The starting design was a 73-residue minibinder with an aspartate-rich N-terminus and three helices, modelled against a sensor of ECF-type sigma factor from Tenacibaculum maritimum.

Target sequence: MTKYDRIMGKTTIITIIFTLFLCRTTMLGQAKKGSKEKIRAYKIAYLTERLDLTEKEASKFWPLYNKYDKAVNELRHESKFKLKKRIAKQGGIAALNESKAKDLFFKIRSLNQQINQISENFYNQLPQILSYKKIIKLEISEREFHRKLIRKLRNKRNFK

Starting design: DDDDDDDDDDDDDDGDVATEINQLMQQAFQRAANSGSSKSRKKFKKLLKQFAKAARANNLGLAVRALRKYLSQ

Computed backbone of the complex, before any changes:
Amino acid sequence: MTKYDRIMGKTTIITIIFTLFLCRTTMLGQAKKGSKEKIRAYKIAYLTERLDLTEKEASKFWPLYNKYDKAVNELRHESKFKLKKRIAKQGGIAALNESKAKDLFFKIRSLNQQINQISENFYNQLPQILSYKKIIKLEISEREFHRKLIRKLRNKRNFK
Amino acid sequence: DDDDDDDDDDDDDDGDVATEINQLMQQAFQRAANSGSSKSRKKFKKLLKQFAKAARANNLGLAVRALRKYLSQ
């Protein structure tokens, strides 16, 4: 890409490069925020292309999907992050007494049940908006997106 | 091969931009839910197409601009 090289004169290019460098340096400490939002944005873009919804379908589906996806991801984040942190704070699984382990077990079951209920409610509403063929396409496309994400993360880790 | 995993980490502003995209998307989806006109549905589908193209090109700034343009209409 050379568009930013050609937009401005040579003297102006040097000034812009210096300004961009300073902005990047200032922002490095904050670069980790929004990783979850970035993945979500790519997922929405992926589904948009795969589902090929009509104008009417898209206008009804996307508000519903957004509410569902947000609720599920909040529960999964809370379950995954907070549970892992609690176990680490206790010194790992081996350091948990049986009473604490029992409480965590039932907490995990409860969170999974809540996620399942939200998912069932969402999918029970879909036939009012989409054909069953498009509902199946949604399920397949979400699986394929997850595979692509895992493959990208594996490629980052396994080439060291 | 282990250097090709840096393309997701080189954006200093991606966190702020991705957060803004999420906020603008919520507004866009709410507008779409509240409007039943054929013209409104056509504009919303045009936004989705522009957004997907921008994200496929890894251009989150362009994705924000598509969302802002839709919401300004």

The first two helices formed most of the interface. Binder Met25, Phe29, Phe44, Leu48, Phe51 and Ala52 covered a largely nonpolar surface that included target Ala41, Ile44, Ala45 and Trp62. Binder Asp14 and Arg56 formed salt bridges with target Lys38 and Glu49, respectively.

Every structure and every change in binding came from computation, not experiment. Each variant was built on and compared with the best design so far, the reference, and its mutations were carried forward only if it came out ahead.

## Variant 1

With glutamate in place of Asp5 and isoleucine in place of Leu48, the binder came out far behind in the prediction. No reliable pose emerged. Binder Asp5 had no stable contact, whereas Leu48 had rested against target Trp62, so disturbed packing there seemed the likelier cause, although the mutations were not separated.

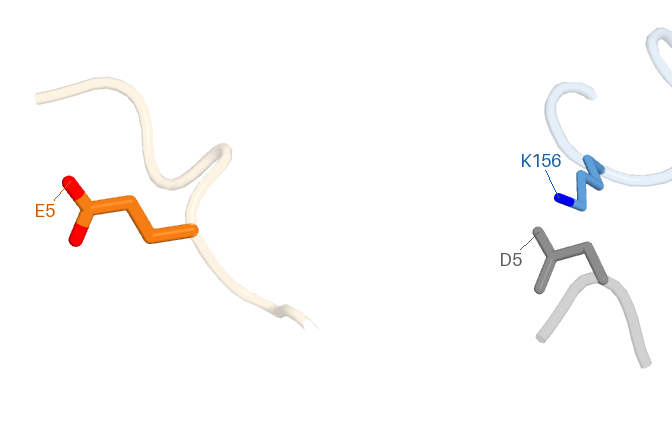
Glutamate (orange) in place of binder Asp5 (gray), overlaid on the reference pose, with target Lys156 (blue). Here and below, any dashes link polar atoms that lie close in one sampled model; the text goes by what most predictions agree on, which may be fewer bonds.

## Variant 2

Predicted affinity rose with serine in place of Asp8 and aspartate in place of Gln26, and this binder became the reference. Gln26 had only grazed target Asn66 and Lys70. In a shifted pose, Asp26 formed salt bridges with target Arg40 and Lys70 and a hydrogen bond to Asn66. Binder Ser8 merely brushed target Lys33, so charge pairing was a plausible explanation, though neither mutation was tested alone.

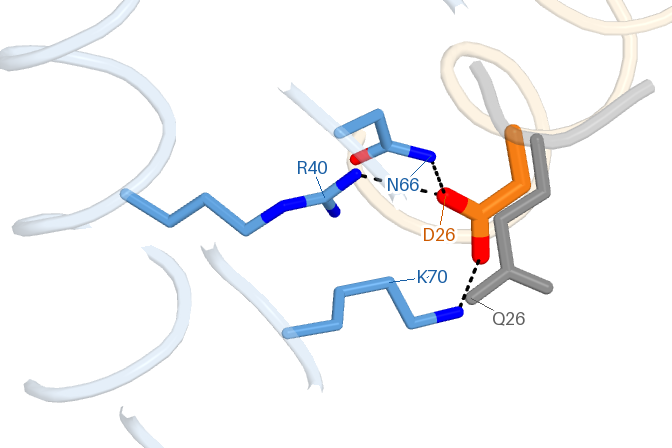
Aspartate in place of binder Gln26, with target Arg40, Asn66 and Lys70.

## Variant 3

Leucine in place of binder Asp5 left predicted affinity about the same. The previously unengaged position now lay against target Leu149 and Ile150, but the pose moved and binder Asp14 lost its packing against target Lys38, perhaps cancelling any gain.

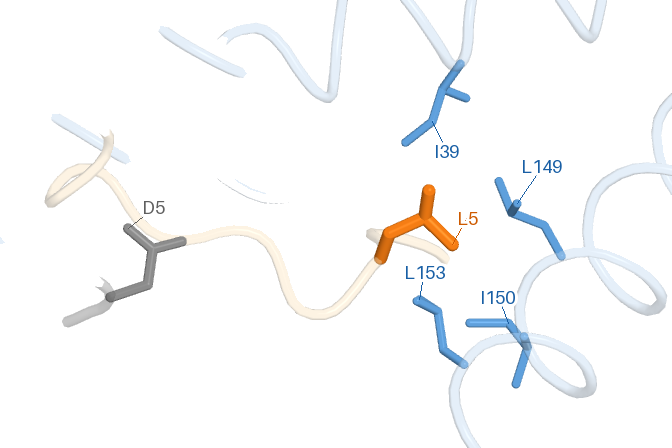
Leucine in place of binder Asp5, the reference overlaid on the new pose, with target Ile39, Leu149, Ile150 and Leu153.

## Variant 4

A binder with arginine in place of Ala52 and tyrosine in place of Arg56 was far inferior by the score. Arg52 added hydrogen bonds to target Thr48, while Tyr56 traded a salt bridge with target Glu49 for a hydrogen bond and reached target Tyr42 and Ala45. These contacts came in a different pose, suggesting that the original arrangement could not accommodate the new side chains.

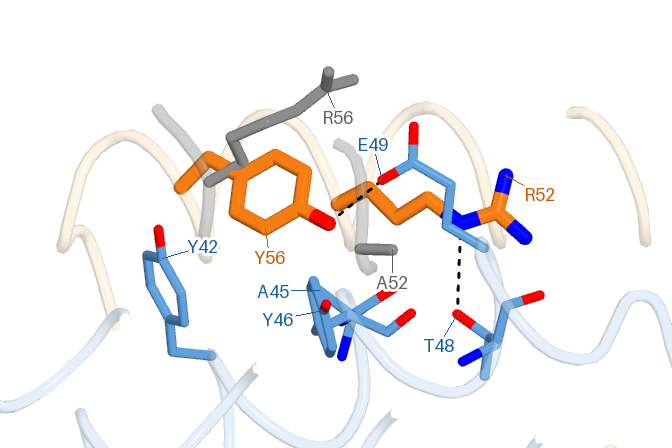
Arginine and tyrosine in place of binder Ala52 and Arg56, with target Tyr42, Ala45, Tyr46, Thr48 and Glu49.

## Variant 5

Tyrosine in place of Phe44 made the design much less likely to bind, by the model. The phenylalanine had nestled against target Ala58, Ser59 and Trp62, and the variant could not be placed with confidence. The added hydroxyl may have lacked room or a hydrogen-bonding partner.

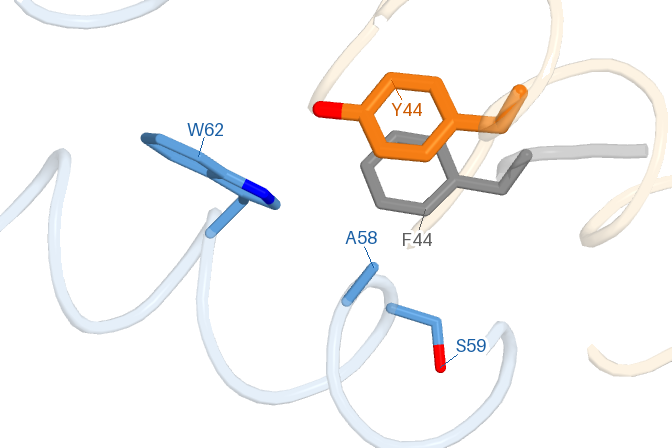
Tyrosine in place of binder Phe44, with target Ala58, Ser59 and Trp62.

## Variant 6

Predicted affinity fell sharply with leucine in place of Phe29 and aspartate in place of Lys45. Binder Phe29 had covered target Ile44, Trp62 and Asn66, while binder Lys45 had hydrogen-bonded to the backbone of target Leu53 and lain against Glu55. Lost ring packing or repulsion between acids could have contributed, but the pose was too uncertain to tell.

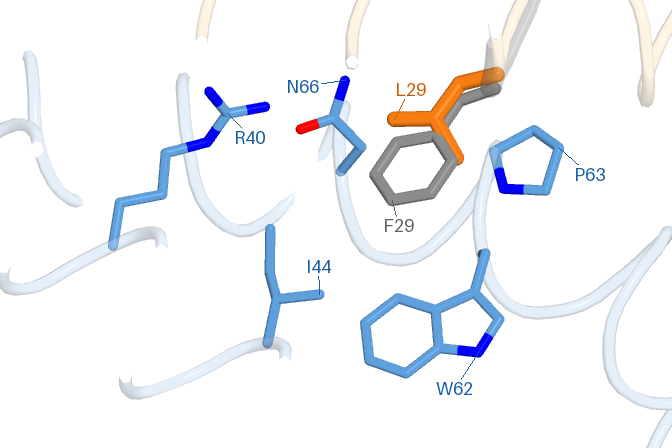
Leucine in place of binder Phe29, overlaid on the reference pose, with target Arg40, Ile44, Trp62, Pro63 and Asn66.

## Variant 7

With leucine in place of Phe44, the binder came out about level in the prediction. The pose shifted, and leucine kept contact with target Ser59 but not Ala58 or Trp62. An aromatic ring therefore appeared dispensable here.

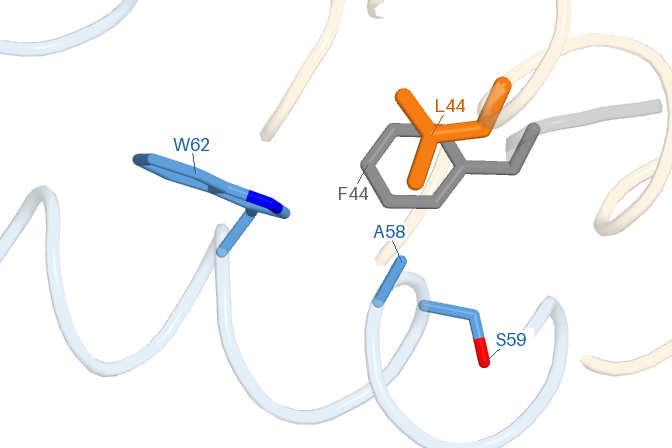
Leucine in place of binder Phe44, with target Ala58, Ser59 and Trp62.

## Variant 8

Histidine in place of Thr19 and isoleucine in place of Ala33 gave a binder roughly equivalent by the score. Despite a shift in pose, position 19 still only skimmed target Glu37 and position 33 still rested on target Pro63. The larger side chains found no new partners.

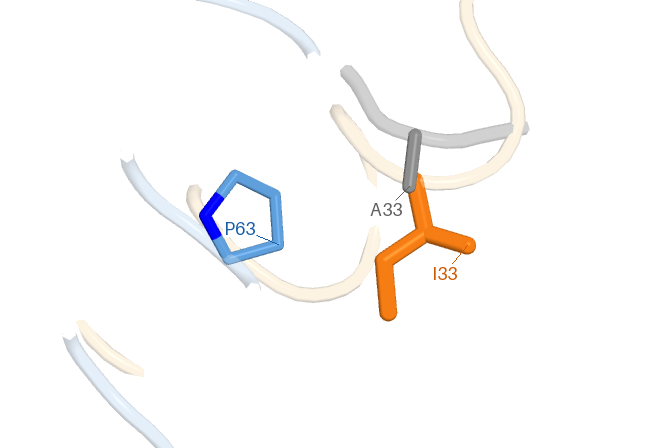
Isoleucine in place of binder Ala33, the reference overlaid on the new pose, with target Pro63.

## Variant 9

Tryptophan in place of binder Asn22 caused a large fall in predicted affinity. The ring lay against target Glu37 and Arg40 but made neither of the asparagine's hydrogen bonds, to the Glu37 backbone and to Arg40. The binder shifted, and its Asp14 lost packing against target Lys38. This polar site seemed poorly suited to a bulky ring.

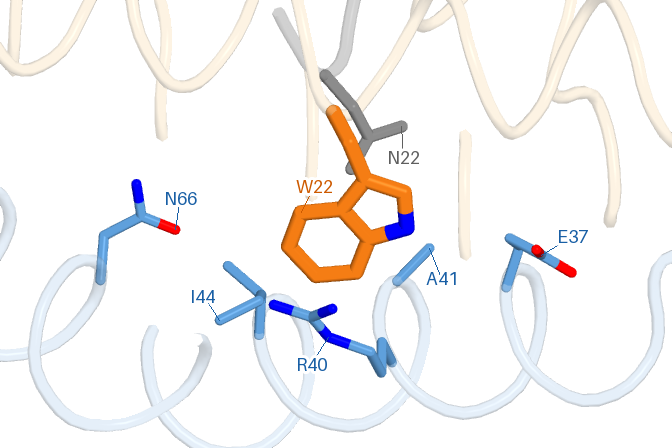
Tryptophan in place of binder Asn22, with target Glu37, Arg40, Ala41, Ile44 and Asn66.

## Variant 10

The binder with leucine in place of Phe29 and asparagine in place of Lys42 came out far behind in the prediction. Leu29 retained target Trp62 and Asn66 but lost Ile44, and binder Asn42 scarcely reached target Glu55, where the lysine had packed. Either shortened side chain could have been responsible.

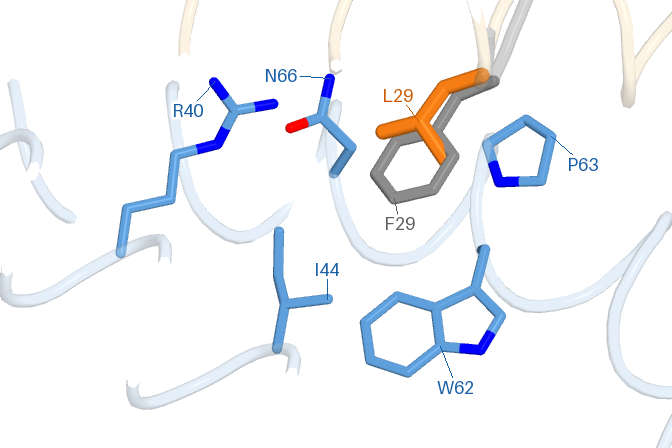
Leucine in place of binder Phe29, with target Arg40, Ile44, Trp62, Pro63 and Asn66.

## Variant 11

By the model, phenylalanine in place of binder Ala52 made binding much less likely. The alanine's methyl group had fitted against target Ala45, Thr48 and Glu49. No dependable pose was found, consistent with a space too tight for a ring.

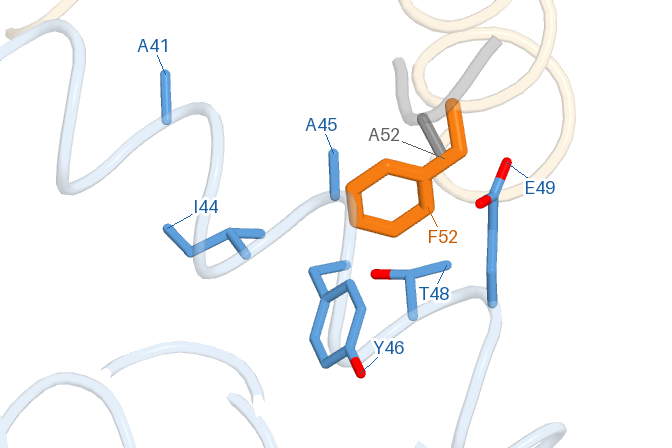
Phenylalanine in place of binder Ala52, overlaid on the reference pose, with target Ala41, Ile44, Ala45, Tyr46, Thr48 and Glu49.

## Variant 12

Histidine in place of binder Phe29 was far inferior by the score. It kept contact with target Trp62 and gained a hydrogen bond to Asn66 but, like leucine, lost target Ile44. The new polar bond apparently could not replace the nonpolar coverage of the larger ring.

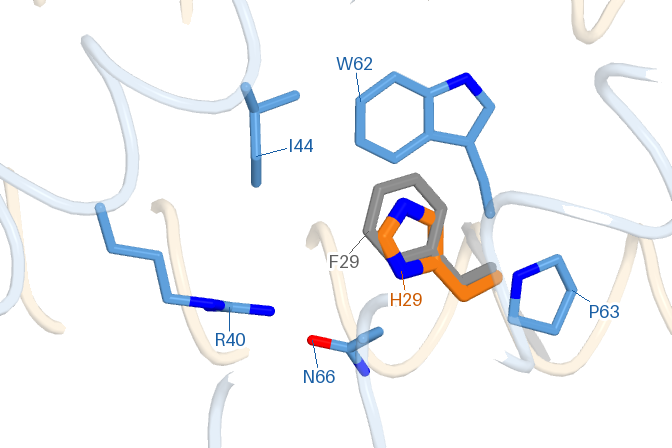
Histidine in place of binder Phe29, with target Arg40, Ile44, Trp62, Pro63 and Asn66.

## Variant 13

With valine in place of Ile21 and arginine in place of Phe51, the binder's predicted affinity fell steeply. Position 21 remained in marginal contact with target Ala41. Arg51 hydrogen-bonded to that residue's backbone but gave up target Ile44 and Ala45, and binder Asn22 and Ala52 also lost some packing. A charge on this nonpolar patch was probably unfavorable, though it was not tested alone.

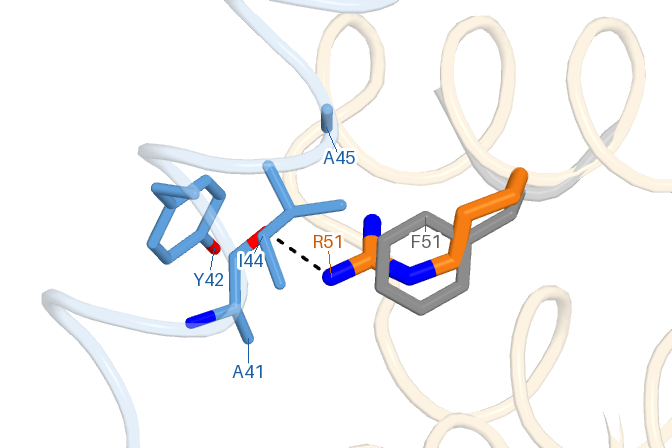
Arginine in place of binder Phe51, with target Ala41, Tyr42, Ile44 and Ala45.

## Variant 14

Isoleucine in place of Phe44 and tyrosine in place of Arg56 put the binder far behind in the prediction. The isoleucine touched only target Ser59, as the tolerated leucine had. The tyrosine met target Glu49 without a salt bridge, and binder Ala52 lost contact with that glutamate. This pointed toward the missing charge pair, without excluding an effect of isoleucine's branching.

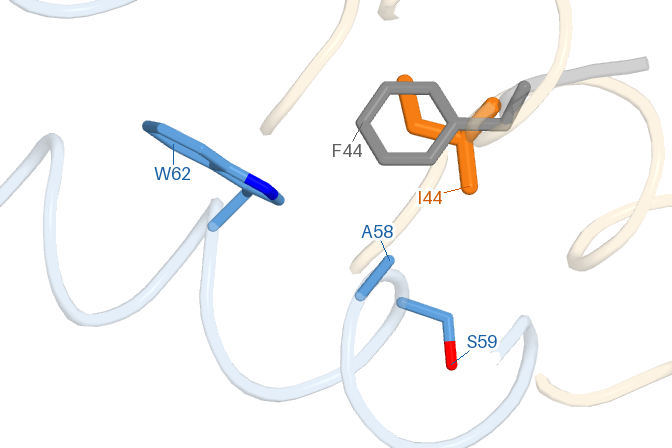
Isoleucine in place of binder Phe44, with target Ala58, Ser59 and Trp62.

## Variant 15

Predicted affinity fell with lysine in place of binder Met25. Lysine preserved the contact with target Ile44 and added a hydrogen bond to Asn66. However, the pose moved and binder Asn22 lost its hydrogen bonds to target Glu37 and Arg40, which may have outweighed the gain.

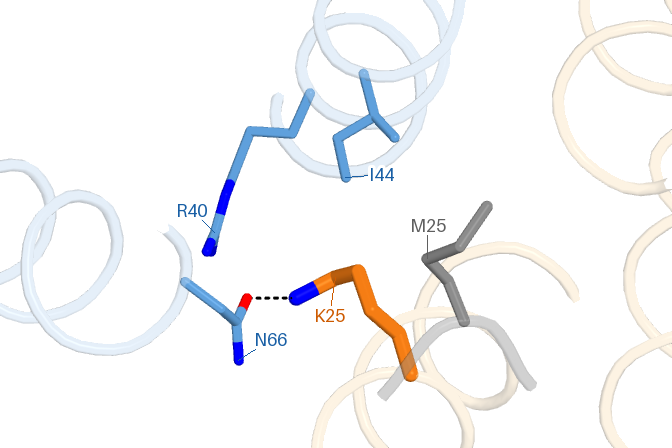
Lysine in place of binder Met25, with target Arg40, Ile44 and Asn66.

## Variant 16

Serine in place of binder Asn22 was superior by the score, and this variant became the reference. Serine stayed against target Glu37 and hydrogen-bonded to target Arg40 through both its side chain and its backbone. The bond to the Glu37 backbone disappeared, as did packing between binder Asp14 and target Lys38. The smaller residue may have let the helix settle more favorably.

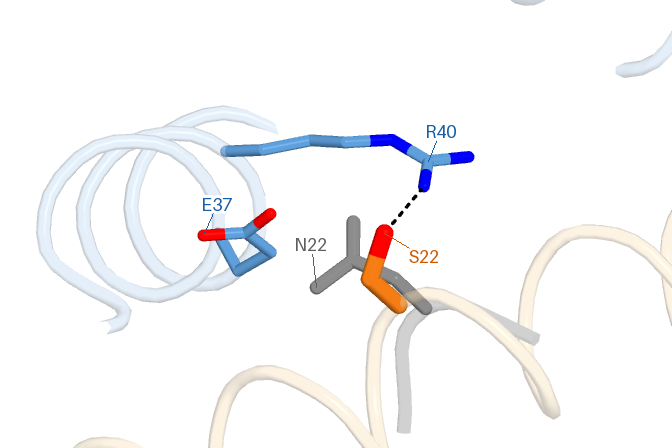
Serine in place of binder Asn22, with target Glu37 and Arg40.

## Variant 17

With leucine in place of Asp7 and aspartate in place of Ser35, the design was about as likely to bind, by the model. Neither loop position engaged the target consistently, before or after. A shift brought binder Asp11 against target Lys32 without evident benefit.

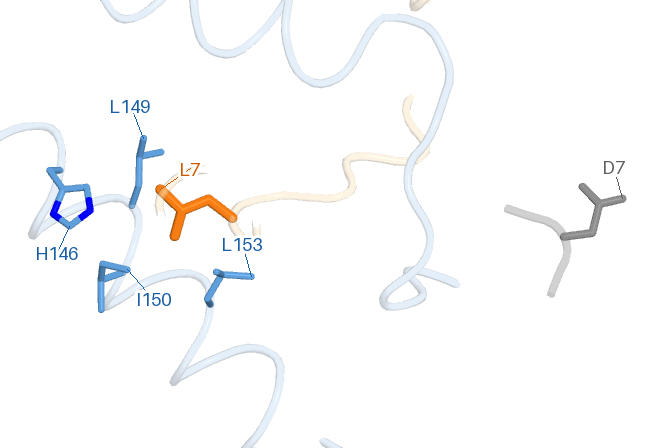
Leucine in place of binder Asp7, the reference overlaid on the new pose, with target His146, Leu149, Ile150 and Leu153.

## Variant 18

Arginine in place of Asp26 and methionine in place of Lys42 left the binder far inferior by the score. Its pose could not be assigned reliably. Arginine would put a positive charge beside target Arg40 and Lys70, the aspartate's former partners, although removing the lysine next to target Glu55 may also have mattered.

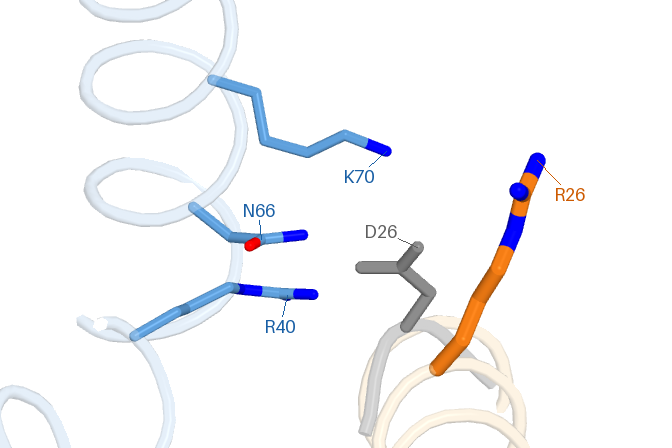
Arginine in place of binder Asp26, overlaid on the reference pose, with target Arg40, Asn66 and Lys70.

## Variant 19

Tryptophan in place of Asp12 and glycine in place of Phe51 greatly lowered the binder's predicted affinity. Position 12 had no lasting contact in either form. Gly51 lost target Ala41 and Ile44 and hardly reached Ala45, while binder Ala52 parted from target Thr48. Losing the ring was the likelier cause, and glycine may also have loosened the helix.

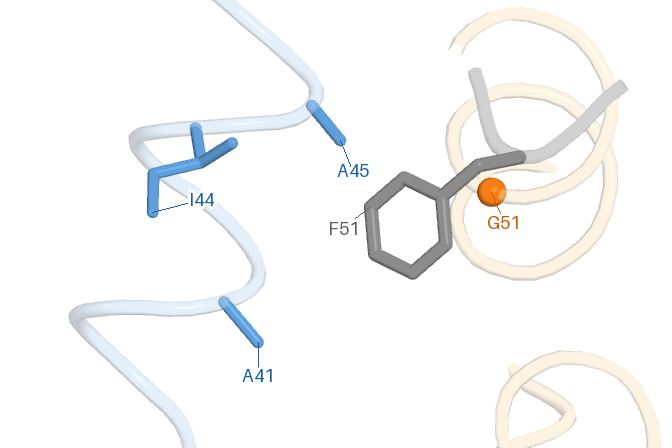
Glycine in place of binder Phe51, with target Ala41, Ile44 and Ala45.

## Final design and target preferences

The best design was variant 16, which carried serine in place of Asp8, serine in place of Asn22 and aspartate in place of Gln26. It came out far ahead of the start in the prediction, with a confidently modelled interface.

Final design: DDDDDDDSDDDDDDGDVATEISQLMDQAFQRAANSGSSKSRKKFKKLLKQFAKAARANNLGLAVRALRKYLSQ

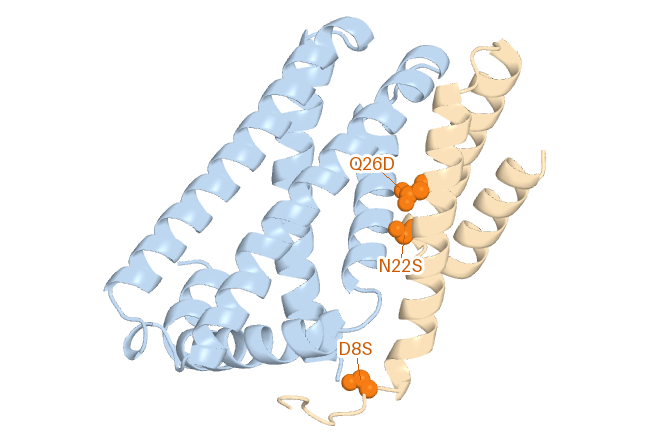
The final complex, with the target pale blue, the binder pale orange and side chains that differ from the start as orange spheres.

The predictions favored a nonpolar core: binder Phe29 spanning target Ile44 and Trp62, binder Phe51 over target Ala41, Ile44 and Ala45, and the binder's Met25, Leu48 and small Ala52 alongside. Binder position 44 accepted phenylalanine or leucine. Around this core, they favored a small hydrogen-bonding residue at 22 for target Arg40, an acid at 26 for target Arg40 and Lys70, and arginine at 56 for target Glu49. The evidence for positions 26, 48, 51 and 56 came only from paired mutations and was less certain.

The predictions argued against bulky residues at binder positions 22 and 52, tyrosine at 44, positive charge at 25 or 26, and smaller or more polar replacements for the rings at 29 and 51. Added hydrogen bonds did not rescue variants that gave up this nonpolar coverage.